# Side-chain substitutions in a minibinder against a helix-turn-helix regulator

Our target is a helix-turn-helix transcriptional regulator from Actinomycetes.

Target sequence: MRTALGRRLRSHREGQRRTLRDVSGSARVSLGYLSEIERGQKEASSELLSSICDALDLELADLLAETSDELRGPVDSSDLPAAQRLAEAPVLEAVDALIAA

Starting binder sequence: SRYSPEVKEAVIEMLEEGQRIAIAFALVFGNEEGAKRFVNRYVERLMEALEKGEIKTAKEAREMGKRILKEVLEETLKEMEN

Structure prediction before any mutation:
């Protein structure tokens, strides 16, 4: 998951033709820290991730959605089955109710 | 049937979107309880909006789903900061 998140962030930064220095300065994080996040070497706190998204003019919800879309590809996701089960129950219950309506 | 097939399909799509985001939330932030609160609130509010008649078309379902998703995510993230 961290690798997928980092790839999405790097893709946005490079798509905007901005440097690590520019984005890290705007987000008020160190250049090295941003570099490690992009490479999946560090976890970003919600506060720091929000700051990076603000610097990129990116909504955090959109970033998470893009990151989740990569779950269908090869990912390092030893935690995926547990996370999937956690989110699955309330959604399945609602889907069943909607179909029955 | 209480809802048209198009409305049902759009709402299901938005429910599944919330599920995918909850999974990403849990893994990115390492916070299963926060992800659980996020997905439960999201599902509750989206289904409530549908049952109240605030969603009458597939377009409205997607617009409402996107709005609720952002609101619930922001609320959940604020709770994590304290």
């Amino acid at each position: 998951m961290r690798t997928a998140l980092g790839r999405r962030l790097r893709s946005h930064r490079e798509g905007q033709r901005r440097t690590l220095r520019d984005v890290s300065g705007s987000a008020r994080v160190s250049l090295g820290y941003l570099s490690e996040i992009e490479r999946g070497q560090k976890e970003a706190s919600s506060e720091l991730l929000s700051s990076i998204c603000d610097a990129l003019d990116l909504e955090l919800a959109d970033l998470l959605a893009e990151t989740s879309d990569e779950l269908r590809g090869p990912v390092d996701s030893s935690d995926l089955p547990a996370a999937q089960r956690l989110a699955e129950a309330p959604v399945l219950e609602a889907v069943d109710a909607l179909i029955a309506a | 049937s209480r809802y048209s097939p198009e409305v049902k399909e759009a709402v299901i799509e938005m429910l599944e979107e919330g599920q995918r985001i909850a999974i990403a939330f849990a893994l990115v932030f390492g916070n299963e309880e926060g992800a659980k609160r996020f997905v439960n609130r999201y599902v509750e509010r989206l289904m409530e909006a549908l049952e109240k008649g605030e969603i009458k078309t597939a377009k409205e379902a997607r617009e409402m789903g996107k709005r609720i998703l952002k609101e619930v995510l922001e609320e959940t993230l604020k709770e994590m900061e304290n």

Every structure and every change in binding here comes from a computer model judging predicted interfaces, and none has been measured.

## Trial 1: L27W + F29Q

We begin with L27W + F29Q, which underperforms the starting design in silico. On the binder's first helix, Leu27 lies against the target's Met1, Asp79 and Ala83. The bulkier tryptophan keeps Met1 but trades the others for Arg2 and Leu80. Nearby, the binder's Phe29 covers the target's Ser46 and Leu49, whereas glutamine reaches only Ser46. Either substitution could be responsible, and we keep neither.

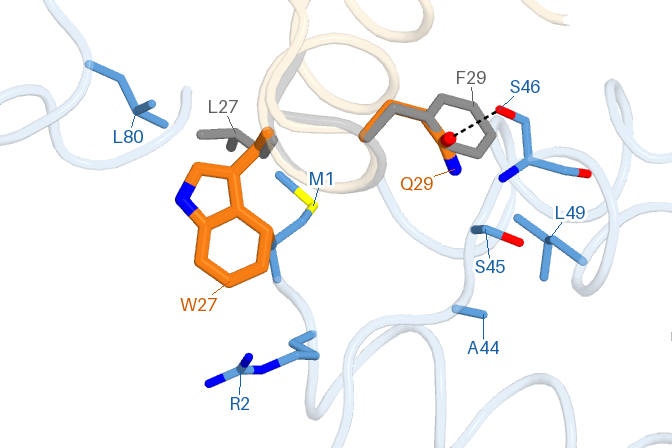
L27W + F29Q near the target's Met1, Arg2, Ser46, Leu49 and Leu80, with old side chains in gray, new ones in orange and target residues in blue. In every panel, a dashed line is a polar contact in that particular model; a bond that most other predictions lack is treated as absent in the text.

## Trial 2: V28L

With V28L, the binder is about as likely to bind as before, by the model. Val28, also on the first helix, meets a hydrophobic patch formed by the target's Met1, Leu5 and Leu64. Leucine holds on to Met1 and Leu5 and lets go of Leu64, while the binder's Ile21 picks up the target's Ala61. That looks like an even trade, and valine stays.

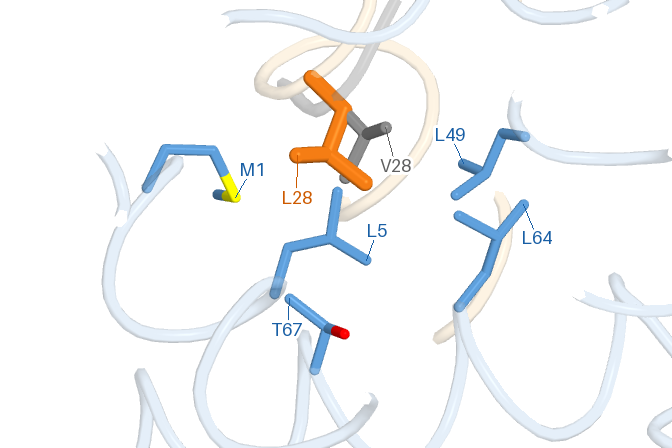
V28L beside the target's Met1, Leu5 and Leu64.

## Trial 3: Q19N

Q19N shortens a first-helix side chain and makes no real difference in silico. Glutamine rests against the target's Ala87 and Val91. Asparagine keeps Val91, leaves Ala87 and forms a hydrogen bond to the backbone of the target's Glu88. Meanwhile, the binder's Ile23 and Leu27 slip off the target's Ala83, which may cancel any benefit from that bond. The starting design remains the running best.

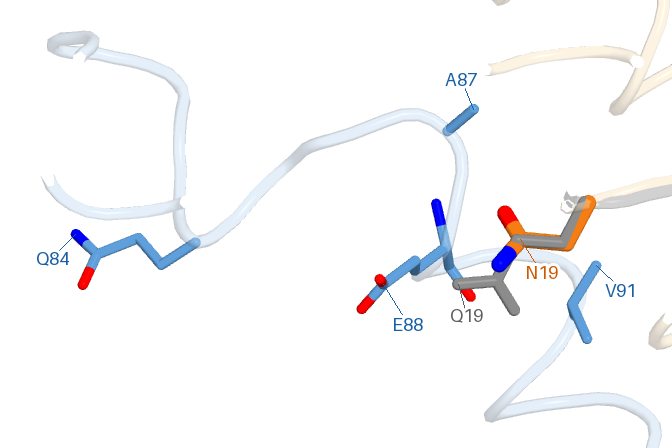
Q19N with the target's Ala87, Glu88 and Val91.

## Trial 4: Q19V + F29N

Next comes Q19V + F29N, which performs on a par with the running best in silico. The binder's new Val19 retains the target's Ala87 and Val91 and adds Glu88. At position 29, asparagine gives up the phenylalanine's contacts with the target's Ser46 and Leu49 and merely grazes Met1. So perhaps the aromatic ring is dispensable, or perhaps the valine compensates for it. Neither substitution goes forward.

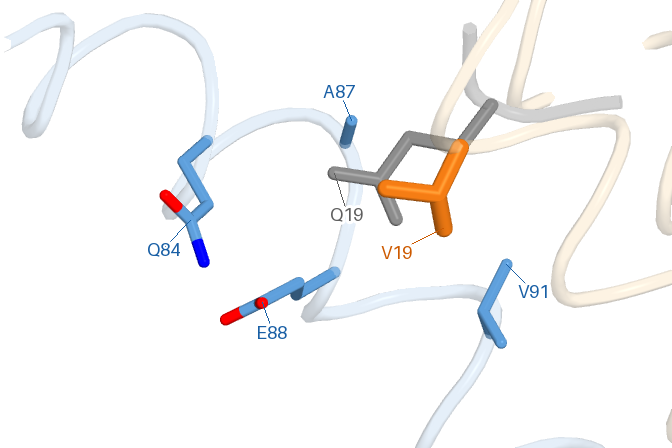
Q19V among the target's Gln84, Ala87, Glu88 and Val91.

## Trial 5: S1Y

S1Y makes the design less likely to bind, by the model. Ser1, in the binder's opening loop, forms a hydrogen bond to the backbone of Ala101, the last residue of the target chain. Tyrosine still leans on Ala101, but the bond is gone. Presumably a small polar group suits this chain end better than a large ring does, and we retain serine.

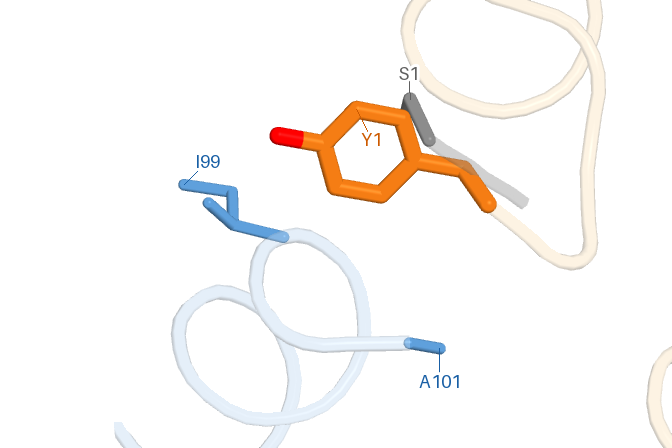
S1Y next to the target's Ile99 and Ala101.

## Trial 6: E32L + V39I

On the binder's second helix, E32L + V39I outperforms the running best in silico. Glu32 touches just the target's Leu86, while leucine extends to Ala82 and Ala83 as well. Val39 touches the target's Pro90, and isoleucine adds Ala87 and Val91.

Notice that all these partners are nonpolar. Removing a charge and covering more of that surface is a plausible explanation, though we cannot divide the credit between the substitutions. Both go into the new running best.

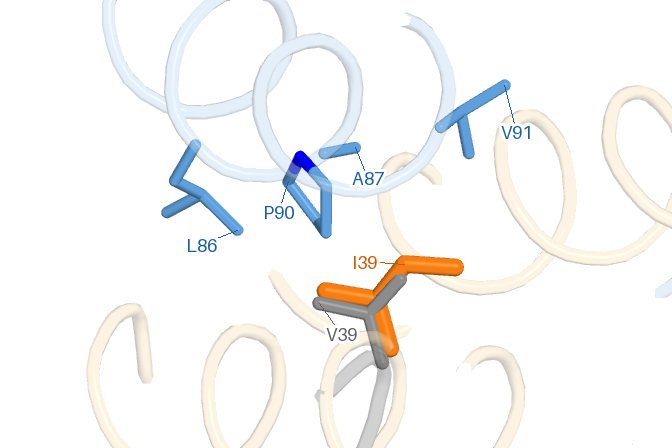
V39I facing the target's Leu86, Ala87, Pro90 and Val91.

## Trial 7: A22I + V28I

A22I + V28I enlarges two first-helix residues, and the result underperforms in silico. The binder's Ala22 only brushes the target's Ala87, and isoleucine makes fuller contact there, but the binder's Gln19 loses the target's Glu88 and Val91. At position 28, isoleucine meets the target's Leu5 in place of Met1 and Leu64. Extra bulk may be displacing useful contacts at either site, and we set the pair aside.

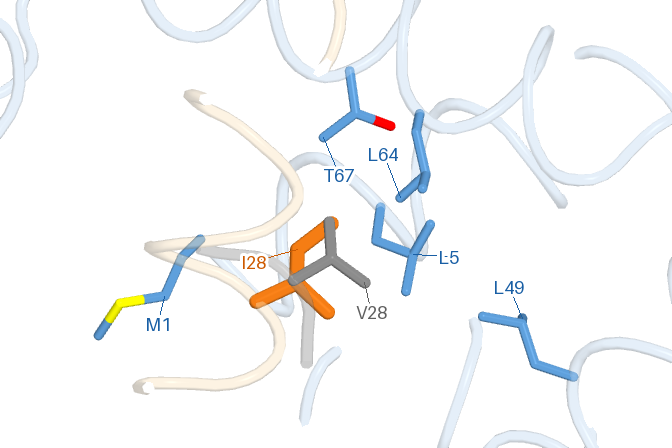
V28I near the target's Met1, Leu5 and Leu64.

## Trial 8: I39E

By the model, I39E leaves the binder far less likely to bind. Here is the instructive part: glutamate touches the same target residues as isoleucine, namely Ala87, Pro90 and Val91. The difference is probably chemical. A carboxylate pressed against nonpolar side chains gives up its surrounding water and finds no positive charge in return. Ile39 stays.

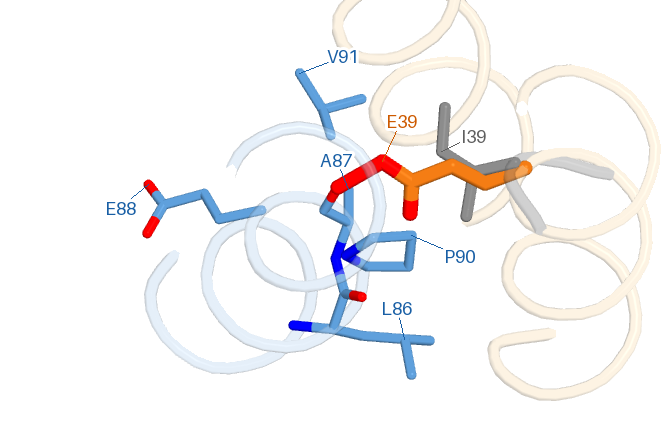
I39E against the target's Ala87, Pro90 and Val91.

## Trial 9: L32I + L77W

L32I + L77W draws level with the running best in silico. At binder position 32, isoleucine keeps the target's Ala83 but loses Ala82 and Leu86. On the binder's third helix, Leu77 touches the target's Leu60, and tryptophan spreads farther, onto Ser46 and Leu49. A loss at one site may balance a gain at the other, or both may matter little. We adopt neither.

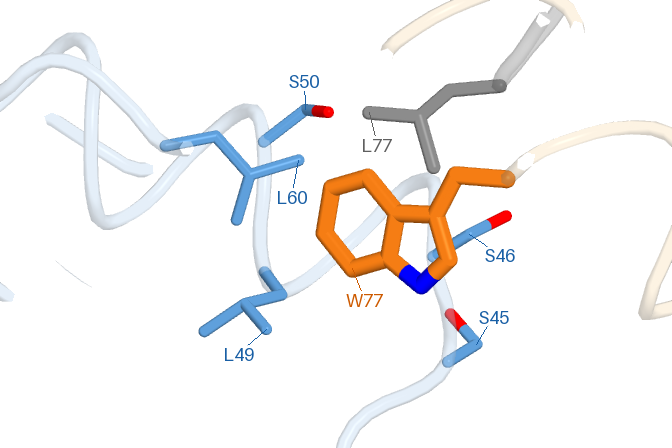
L77W with the target's Ser46, Leu49 and Leu60.

## Trial 10: I21M + A22E

Back on the first helix, I21M + A22E is less likely to bind, by the model. Methionine meets the target's Leu64 and Ala65, just as Ile21 does. Glutamate at position 22 loses alanine's light touch on the target's Ala87 and finds no stable partner, while the binder's Gln19 comes away from Ala87, Glu88 and Val91. We might suspect the glutamate, but this pair cannot settle the question. Both are dropped.

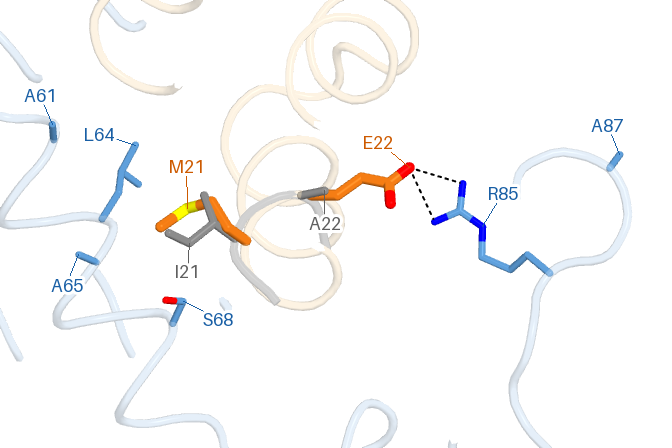
I21M + A22E near the target's Leu64, Ala65, Arg85 and Ala87.

## Trial 11: E16Y

E16Y neither outperforms nor underperforms in silico. Glu16, on the binder's first helix, has no lasting contact with the target. Tyrosine reaches the target's Val91 and Val95, and the binder's Leu15 gains Val95 too. These look like sensible hydrophobic contacts, so the contacts alone do not explain the flat result. The running best is unchanged.

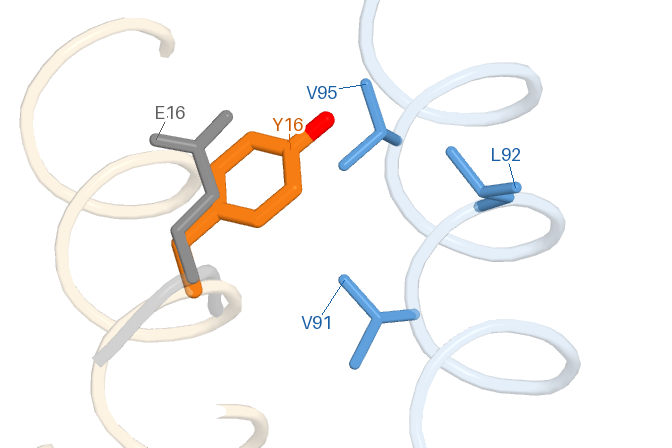
E16Y alongside the target's Val91, Leu92 and Val95.

## Trial 12: I21V

I21V removes a single carbon, and the design outperforms the running best by a wide margin in silico. The binder's Ile21 sits against the target's Leu64 and Ala65. Valine keeps both and adds Ala61. The binder's Arg20 also gains Ala65, and its Leu27 regains Ala83.

How can a smaller residue reach more? Possibly it lets the first helix settle closer to the target's alanines. A few contacts lapse elsewhere, and the binder's Glu17 now lies near the target's like-charged Asp62, but the overall prediction is strongly favorable. We carry Val21 forward.

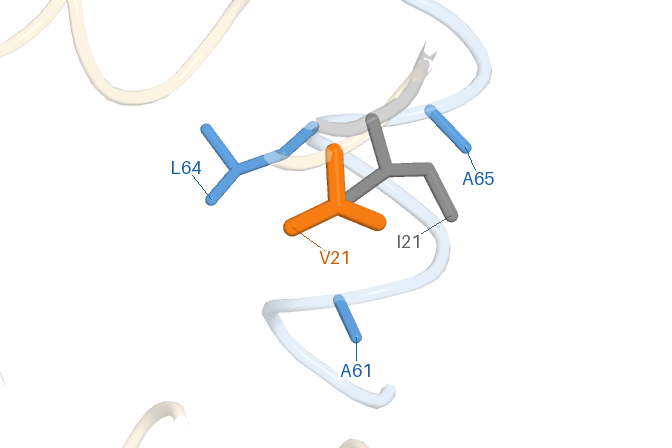
I21V facing the target's Ala61, Leu64 and Ala65.

## Trial 13: L15F + A35Y

With L15F + A35Y, the binder is much less likely to bind, by the model. In the running best, Leu15 on the first helix contacts the target's Ala94, and Ala35 on the second just skims Leu86. With aromatic rings at both positions, the model cannot place the binder reliably, so we have no trustworthy new contacts to read. Crowding is a reasonable guess, and the pair is discarded.

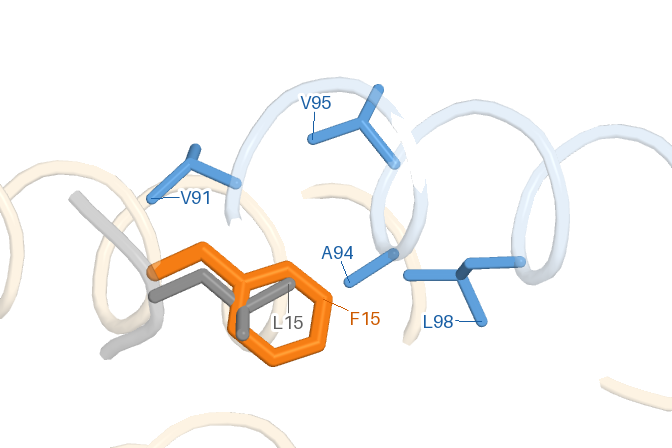
L15F near the target's Val91, Ala94, Val95 and Leu98.

## Trial 14: A22E

Now we see A22E by itself, and it underperforms heavily in silico. Again, glutamate forms no steady contact where alanine lightly touches the target's Ala87. The binder's Arg20 loses the target's Ala65 and its backbone hydrogen bond to Ser68, and Val21 loses Ala61. A larger, charged residue here seems to unsettle the first helix, which fits the suspicion from trial 10. We keep Ala22.

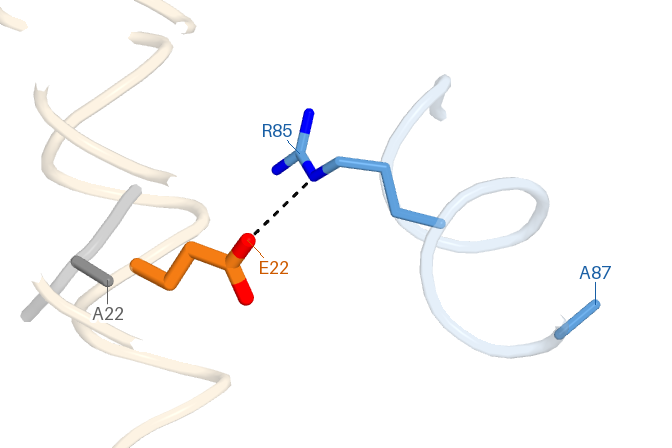
A22E beside the target's Arg85 and Ala87.

## Trial 15: L73Q

L73Q sharply lowers the likelihood of binding, by the model. From the binder's third helix, Leu73 contacts the target's Leu60, Ala61 and Leu64. Glutamine loses Leu60 and brings a polar amide to what remains of this oily patch. The binder's Arg20 also parts from the target's Ala65 and Ser68. The likely lesson is that this site needs a hydrophobic side chain, and leucine stays.

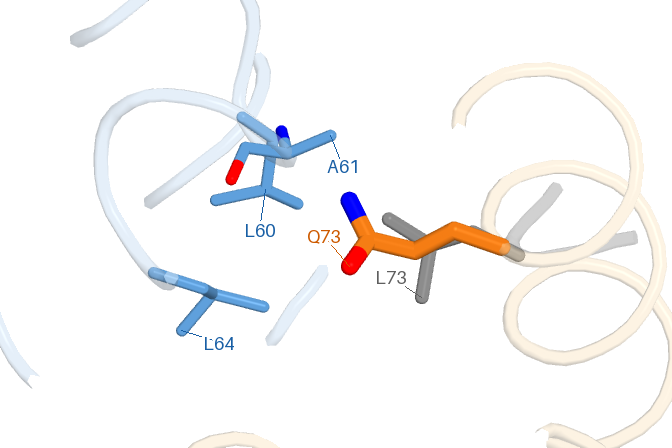
L73Q with the target's Leu60, Ala61 and Leu64.

## Trial 16: R20Y + A35E

R20Y + A35E underperforms by a large margin in silico. The binder's Arg20 lies along the target's Ala65, makes a backbone hydrogen bond to Ser68 and forms a salt bridge with Asp69. Tyrosine gives up all of that for contact with the target's Arg72. At binder position 35, a slight touch on Leu86 becomes a glutamate pressed against the target's nonpolar Ala83 and Leu86. Both substitutions could be costly, and neither is kept.

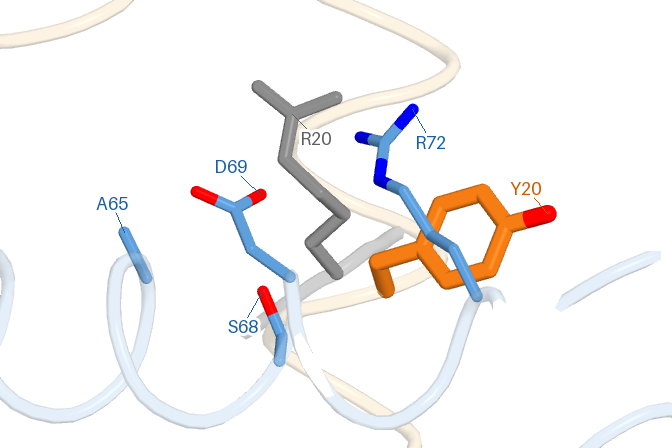
R20Y among the target's Ala65, Ser68, Asp69 and Arg72.

## Trial 17: V28L

V28L returns, now alongside Val21, Leu32 and Ile39, and the likelihood of binding holds steady, by the model. As before, leucine keeps the target's Met1 and Leu5 and loses Leu64. Seeing this in two backgrounds suggests that the patch accepts either side chain. We continue with valine.

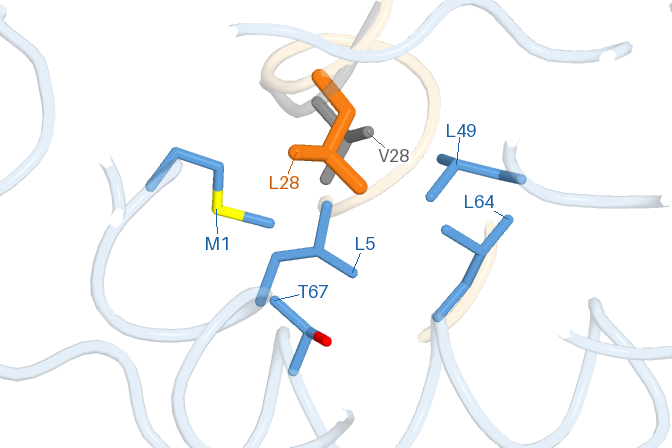
V28L with the target's Met1, Leu5, Leu64 and Thr67.

## Trial 18: R20Y + K66S

The design with R20Y + K66S is far less likely to bind, by the model. Tyrosine meets the target's Leu71 and Arg72, abandoning the arginine's contacts with Ala65, Ser68 and Asp69. On the binder's third helix, Lys66 only grazes the target's Asp62, and serine has no steady contact. Two large setbacks now share R20Y, which points toward the lost arginine, although it is never replaced alone. The running best stands.

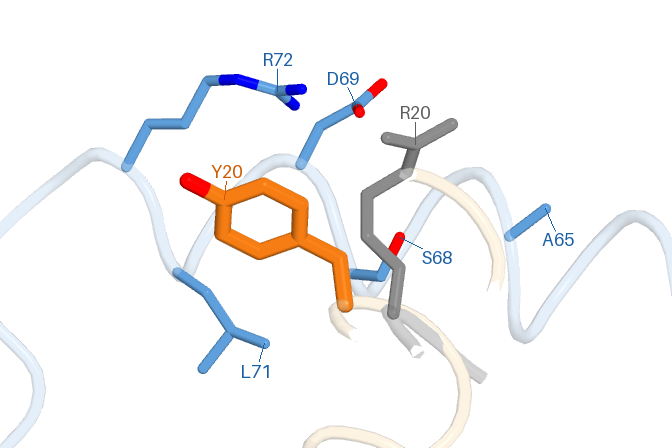
R20Y near the target's Ser68, Asp69, Leu71 and Arg72.

## Trial 19: A35L

A35L underperforms markedly in silico. Where the binder's Ala35 only skims the target's Leu86, leucine contacts Ala83, Leu86 and Ala87. Yet over on the first helix, the binder's Arg20 loses the target's Ala65 and its hydrogen bond to Ser68. Even a hydrophobic residue on a hydrophobic surface may act as a wedge if there is too little room. That reading also fits the designs with tyrosine and glutamate here, and alanine stays.

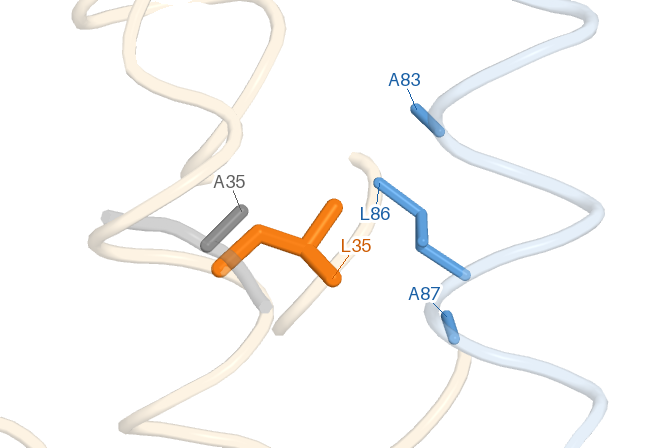
A35L against the target's Ala83, Leu86 and Ala87.

## The resulting design

The overall best comes from trial 12 and carries I21V + E32L + V39I. By the model, it is far more likely to bind than the starting design, and its interface is predicted with confidence.

Final binder sequence: SRYSPEVKEAVIEMLEEGQRVAIAFALVFGNLEGAKRFINRYVERLMEALEKGEIKTAKEAREMGKRILKEVLEETLKEMEN

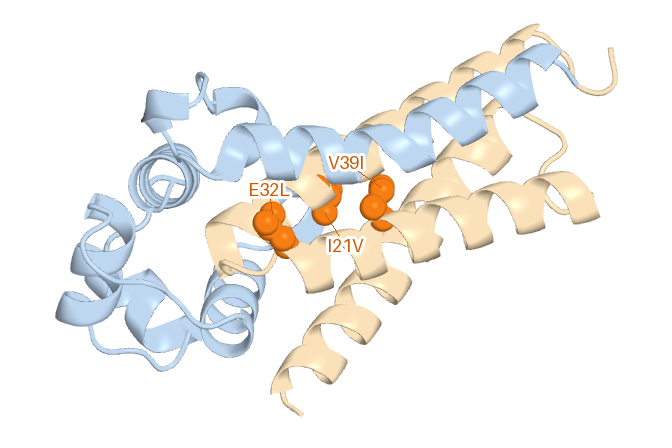
The whole final complex, with the target in pale blue, the binder in pale orange and the side chains that differ from the start as orange spheres.

## What this target wants from a binder

The predictions favor moderately sized hydrophobic side chains on two target surfaces. Around the target's Leu60, Ala61, Leu64 and Ala65, they favor a compact valine at binder position 21 and leucine at 73, with valine or leucine at 28 reaching Met1 and Leu5. Along the target's stretch from Ala83 to Val91, they favor leucine at 32 together with isoleucine at 39.

Among the polar contacts, the predictions support keeping the binder's Ser1 for its hydrogen bond to Ala101, and probably Arg20 for its salt bridge with Asp69. They also favor leaving alanine at binder positions 22 and 35, where every design with a larger residue fares worse.

What they disfavor is a charge at position 39, a polar side chain at 73, and bulk where the helices appear to sit close together. New contacts, such as those from binder positions 16 and 35, do not guarantee stronger predicted binding, so always check what the rest of the interface gives up to make room for them.